Designing a minibinder against a Pedobacter ATPase domain protein

The target is a histidine kinase/HSP90-like ATPase domain-containing protein from Pedobacter, possibly just one domain of it. Its site comprises a helix face, strands and nearby loops. All structures and binding changes here are computed predictions, unconfirmed by measurement.

Target sequence: MTTIKNIHPLSAVVLFDLLKREFPDYINTKLDAMLNIDFVHVYNEINVLFPDIIAGTALTISVSDQEITITDNGPDNDFKTALLEEHLTNFIQMKAG

Starting binder, 86 residues: SKRKEEKVKTSEELRKLFNEKIEKYKNGEATEIEFIFDDDEEGISFDKSDPKYLKDVLGITEEDLFEMIEEDLKKGKNLKIILEEN

The binder's third strand pairs with the target backbone at F39, H41 and Y43, while its second strand faces V13 and K20 on the target helix. Each variant is compared with the parent sequence, the best design so far.

1. What does E32->K do on the binder's second strand? It is predicted to weaken binding, so the parent sequence stays. The glutamate forms a salt bridge with target K20, and with lysine the complex cannot be modelled reliably. Repulsion between the two lysines is a plausible cause.

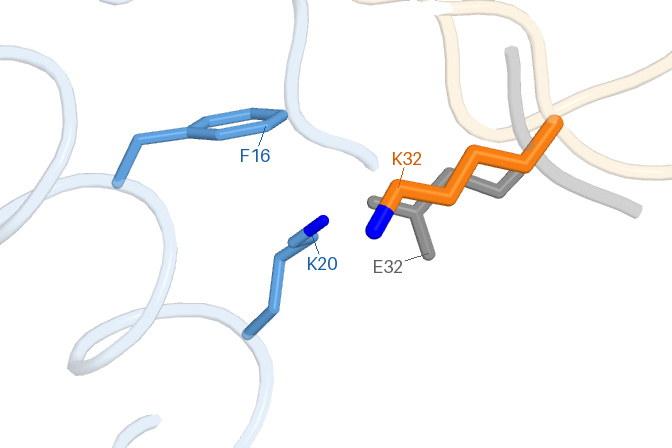
E32->K beside target F16 and K20, with the old side chain gray, the new one orange and target residues blue. Only one of the repeated predictions is pictured each time, with dashes for its possible hydrogen bonds; the discussion ignores those that don't recur across predictions.

2. How does E34->Q fare on the same strand? Predicted binding is stronger, and this becomes the parent sequence. The salt bridge to target K20 gives way to light contact with target F16 and D17. A neutral amide may sit more comfortably than an acid near D17.

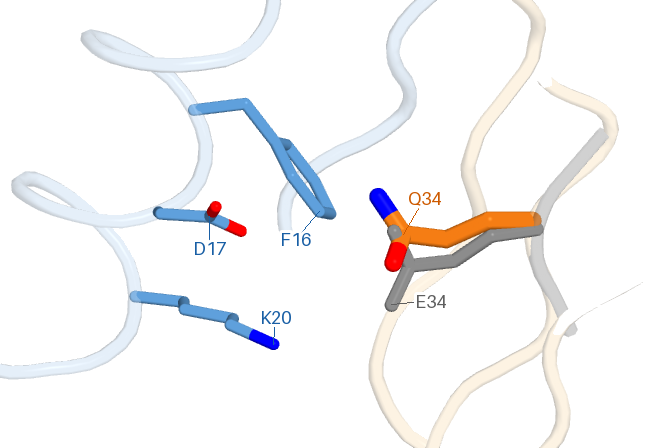
E34->Q with target F16, D17 and K20.

3. What follows from G43->D in the third strand? The mutation is expected to reduce affinity and is dropped. Glycine pairs with the backbone of target Y43, whereas the aspartate variant has no dependable binding geometry. The closely paired strands may leave little room for a side chain.

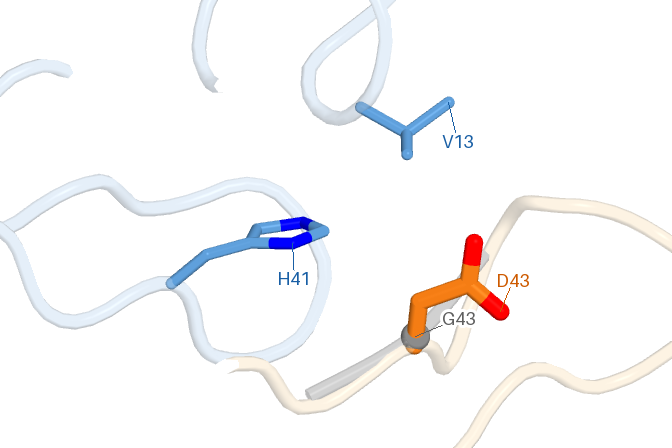
G43->D with target V13 and H41.

4. What about I36->A in the second strand? It is predicted to diminish binding and is set aside. Isoleucine rests against target V13, and with alanine the binder's placement becomes uncertain. A lone methyl group probably cannot maintain this hydrophobic contact.

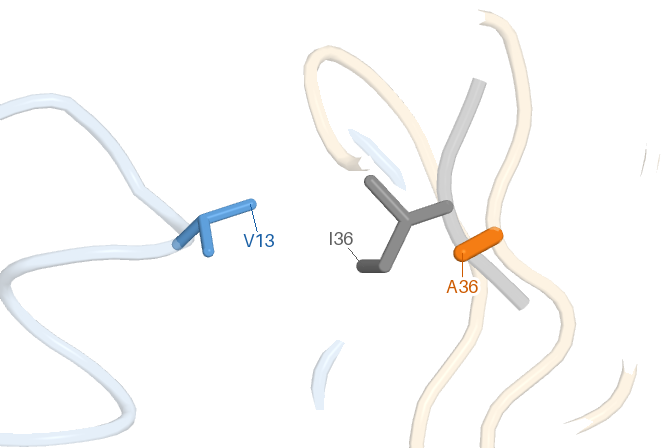
I36->A with target V13.

5. How does E32->Y compare? It is predicted to strengthen binding and is carried forward. In the current parent, glutamate touches target F16 and forms a salt bridge with K20, but also lies near the negative D17. Tyrosine simply lies against K20. Removing the repulsion while covering the lysine's hydrocarbon stem may outweigh the lost ion pair.

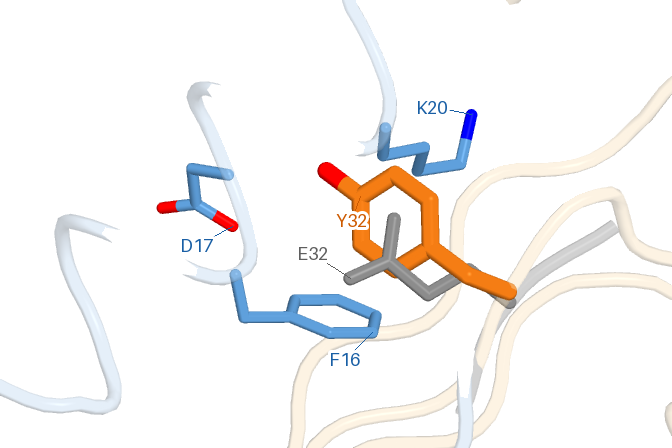
E32->Y with target F16, D17 and K20.

6. What is the effect of D47->A in the third strand? This mutation is expected to enhance affinity and joins the parent sequence. Aspartate sits close to the like-charged target D38. Alanine keeps the backbone pairing with target F39 and the contact with K20, and adds contact with F16. Relief of repulsion may explain the gain, which comes even though binder K48 loses its salt bridge to target D38 and binder Y53 loses its hydrogen bond and packing there.

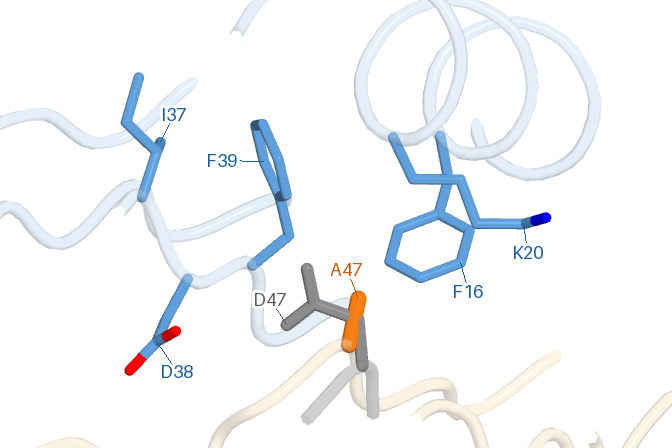
D47->A with target F16, K20, I37, D38 and F39.

7. Where does I44->V, also in the third strand, lead? Predicted binding is weaker, leaving the parent unchanged. Both side chains touch target V42, so the contacts offer no clear explanation. The smaller valine may fill the space less fully.

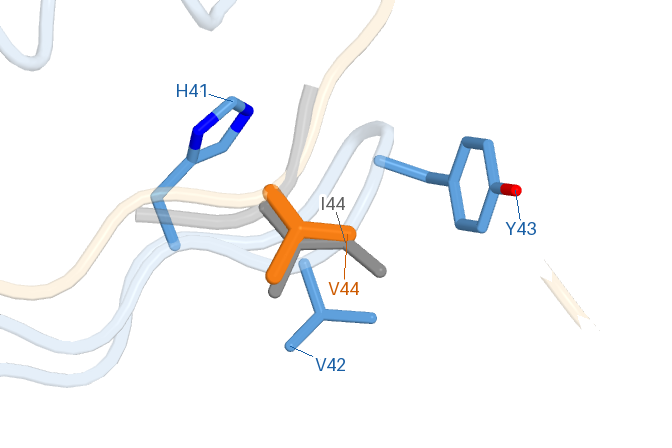
I44->V with target H41, V42 and Y43.

8. What happens with K48->E in the loop after that strand? It is predicted to boost binding greatly, giving a new parent sequence. Lysine only grazes target I37 and D38, while glutamate settles against D38. Binder S49 gains contact with target N36 and a backbone hydrogen bond to D38, though binder A47 and M68 lose packing against target F39 and Y43, respectively. Charge alone would argue against an acid beside D38, so the benefit may come from repositioning the loop.

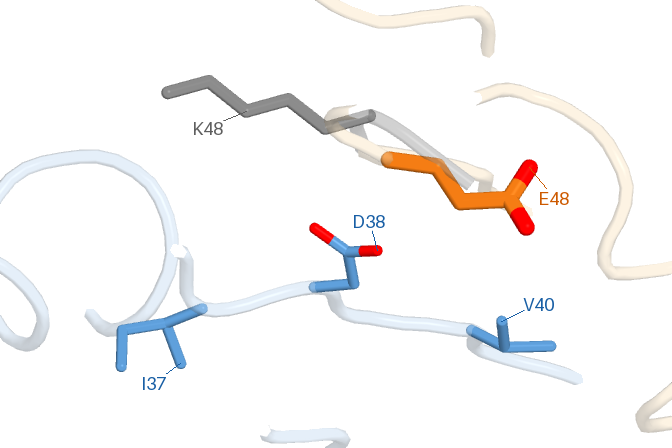
K48->E with target I37, D38 and V40.

9. How does E42->D play out near the start of the third strand? It is predicted to strengthen binding and is kept. Glutamate brushes target V13, whereas aspartate lies against target Y43. Binder D40 also gains a backbone hydrogen bond to target S11 and contact with V13. With charge unchanged, the shorter side chain may let the adjoining loop fit more closely.

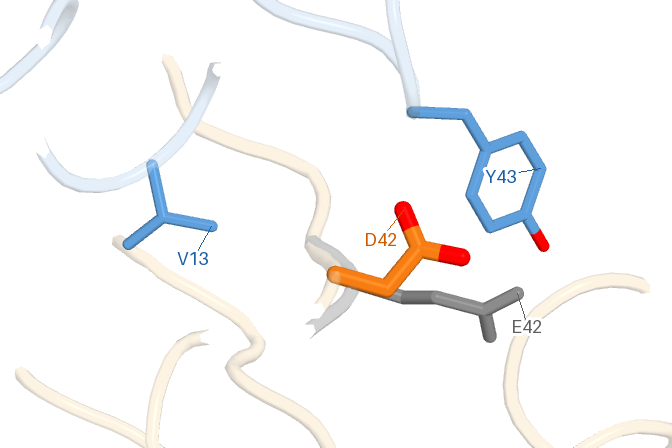
E42->D with target V13 and Y43.

10. What comes of D72->E on the binder's third helix? Predicted binding is about the same, so aspartate stays. Either acid hydrogen bonds to target Y43. Glutamate also presses against that tyrosine, but binder I44 loses its contact with it, perhaps cancelling any benefit.

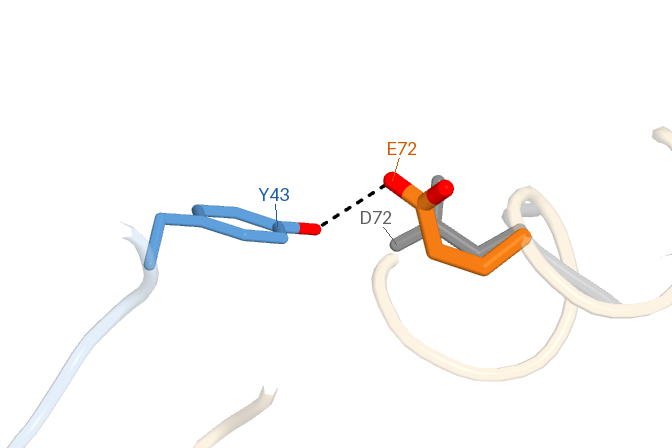
D72->E with target Y43.

11. And I44->H? Expected affinity is essentially unchanged, and the parent keeps isoleucine. Histidine preserves contact with target V42 and Y43 and adds a hydrogen bond to the Y43 backbone, while binder F46 now reaches V42. In exchange, binder D42 loses its packing and binder D72 its hydrogen bond with Y43. Together with the valine result, this suggests that sufficient bulk matters here.

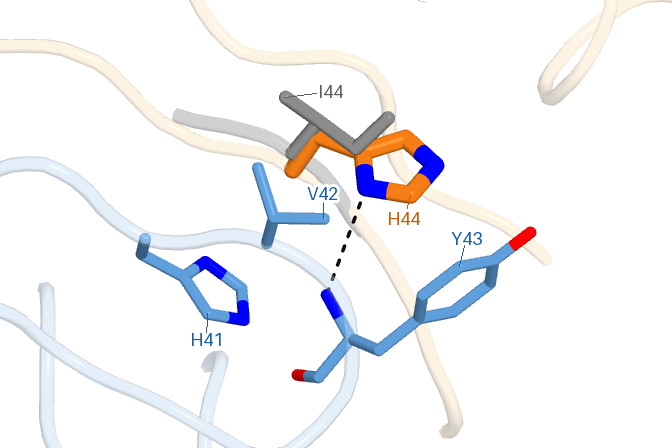
I44->H with target H41, V42 and Y43.

12. What does E48->T do in the loop? It is expected to reduce affinity and is not adopted. Glutamate now spans target D38 and V40, while threonine touches only D38. Lost reach may be responsible, although the earlier lysine shows that length alone is not enough.

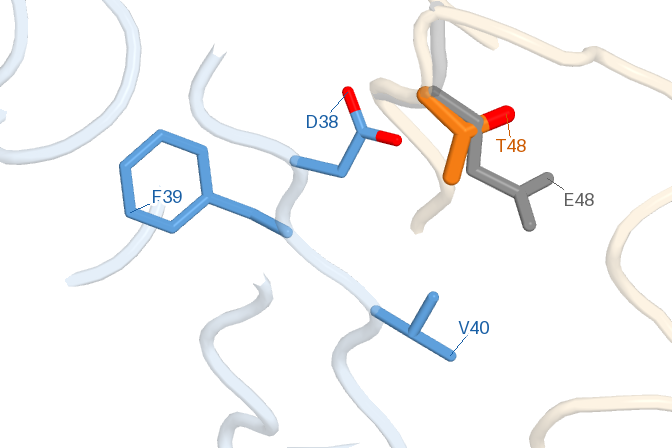
E48->T with target D38, F39 and V40.

13. How does Y32->F turn out? Predicted binding holds about level, and tyrosine remains. Both rings lie against target K20, suggesting that the hydroxyl group contributes little.

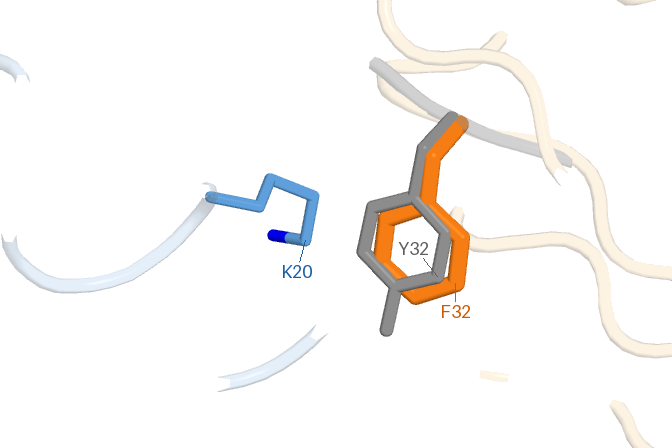
Y32->F with target K20.

14. What results from A47->L? No real change in binding is predicted, so alanine is retained. Leucine keeps the backbone pairing with target F39 and contact with K20, but no longer touches F16. Binder Y32 gains a hydrogen bond to target K20 as binder Q34 loses one to D17. The position seems to tolerate extra nonpolar bulk without profiting from it.

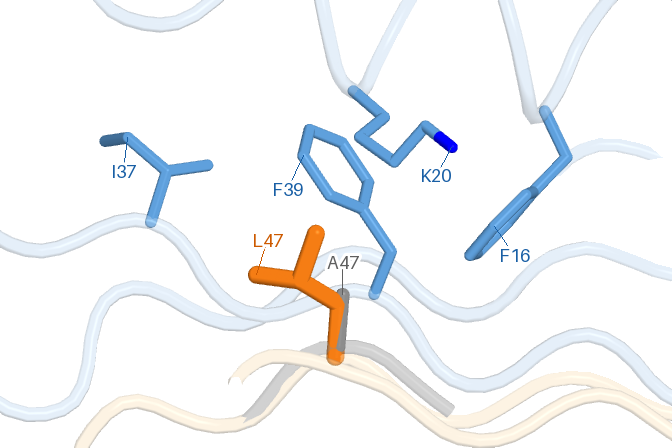
A47->L with target F16, K20, I37 and F39.

15. What is the outcome of Q34->V? Predicted binding is much weaker, and the variant is discarded. In the current parent, glutamine rests on target F16 and hydrogen bonds to D17. Valine scarcely reaches F16 and cannot form that bond, and binder D40 loses its backbone hydrogen bond to target S11. Since glutamine also outperforms glutamate, the position appears to suit a long, neutral hydrogen bond donor.

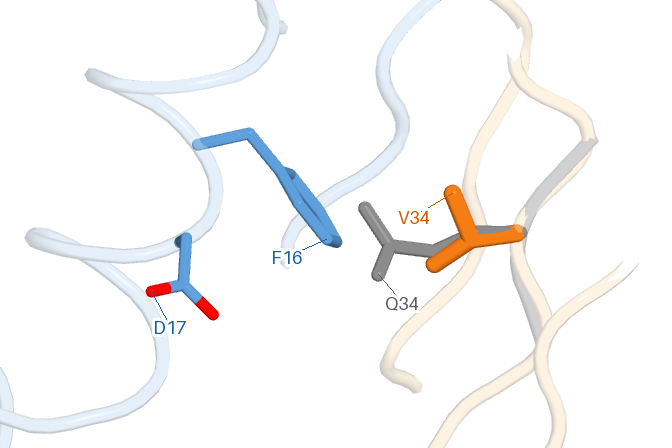
Q34->V with target F16 and D17.

16. What does S49->A do in the loop after the third strand? It is predicted to diminish binding sharply, so serine stays. Serine touches target N36 and hydrogen bonds to D38 through both backbone and side chain. Alanine merely touches D38, and binder E48 and V57 both lose contact with target V40. The hydroxyl probably anchors the loop and helps position its surroundings.

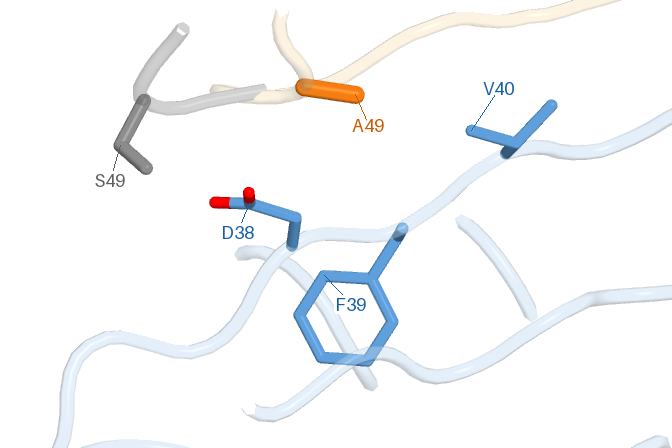
S49->A with target D38, F39 and V40, the old binder being laid onto the new pose.

17. How does G43->I fare? It is expected to reduce affinity severely and is rejected. The glycine backbone hydrogen bonds to target H41 and Y43, but with isoleucine no trustworthy bound arrangement emerges. Both an acidic and a hydrophobic replacement do poorly, which points to crowding or a need for glycine's backbone flexibility.

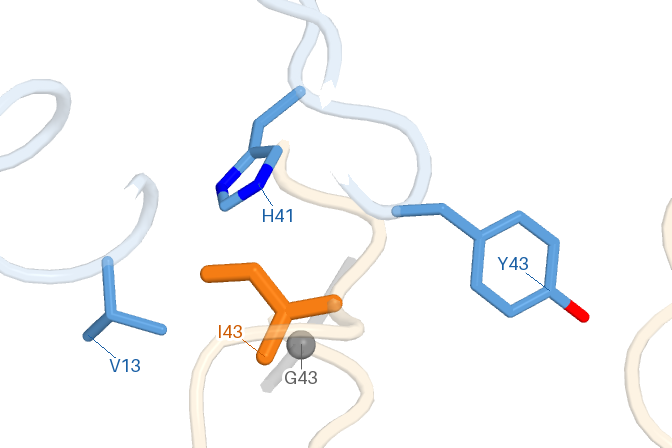
G43->I with target V13, H41 and Y43.

The best design overall is variant 9, carrying E32->Y/E34->Q/E42->D/D47->A/K48->E. Its interface is modelled with confidence, and its predicted binding is much stronger than that of the starting binder.

Final sequence: SKRKEEKVKTSEELRKLFNEKIEKYKNGEATYIQFIFDDDEDGISFAESDPKYLKDVLGITEEDLFEMIEEDLKKGKNLKIILEEN

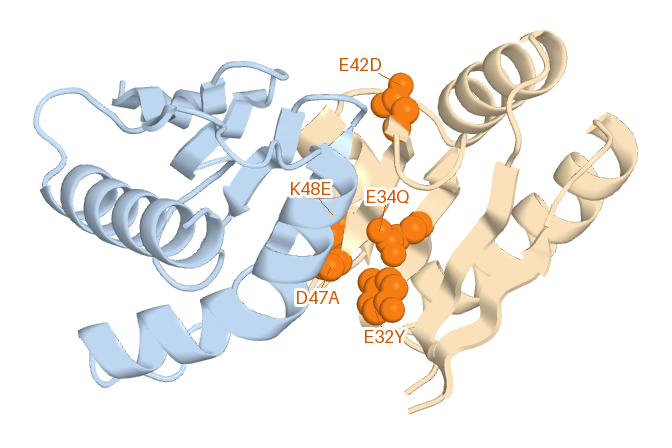
The whole final complex, with the target pale blue, the binder pale orange and side chains that differ from the start as orange spheres.

What does this target want from a binder? The predictions favor a strand whose backbone pairs with target F39, H41 and Y43 through binder positions 47, 45 and 43. Along it, they favor glycine at 43, a residue as substantial as isoleucine or histidine at 44, alanine or leucine at 47, and aspartate over glutamate at 42.

Facing the target helix, the preferred binder residues are an aromatic at 32 against K20, glutamine at 34 for F16 and D17, and isoleucine at 36 against V13. In the binder's loop, glutamate at 48 and serine at 49 do best beside target D38. Either acid serves at binder position 72 to hydrogen bond with target Y43. Binder F46, V57 and L58 cover target V40, though no variant tests them.

The predictions argue against charged residues at binder position 32, acids at 34 and 47, smaller side chains at 34, 36 and 44, lysine or threonine at 48, loss of the hydroxyl at 49, and replacing the glycine at 43.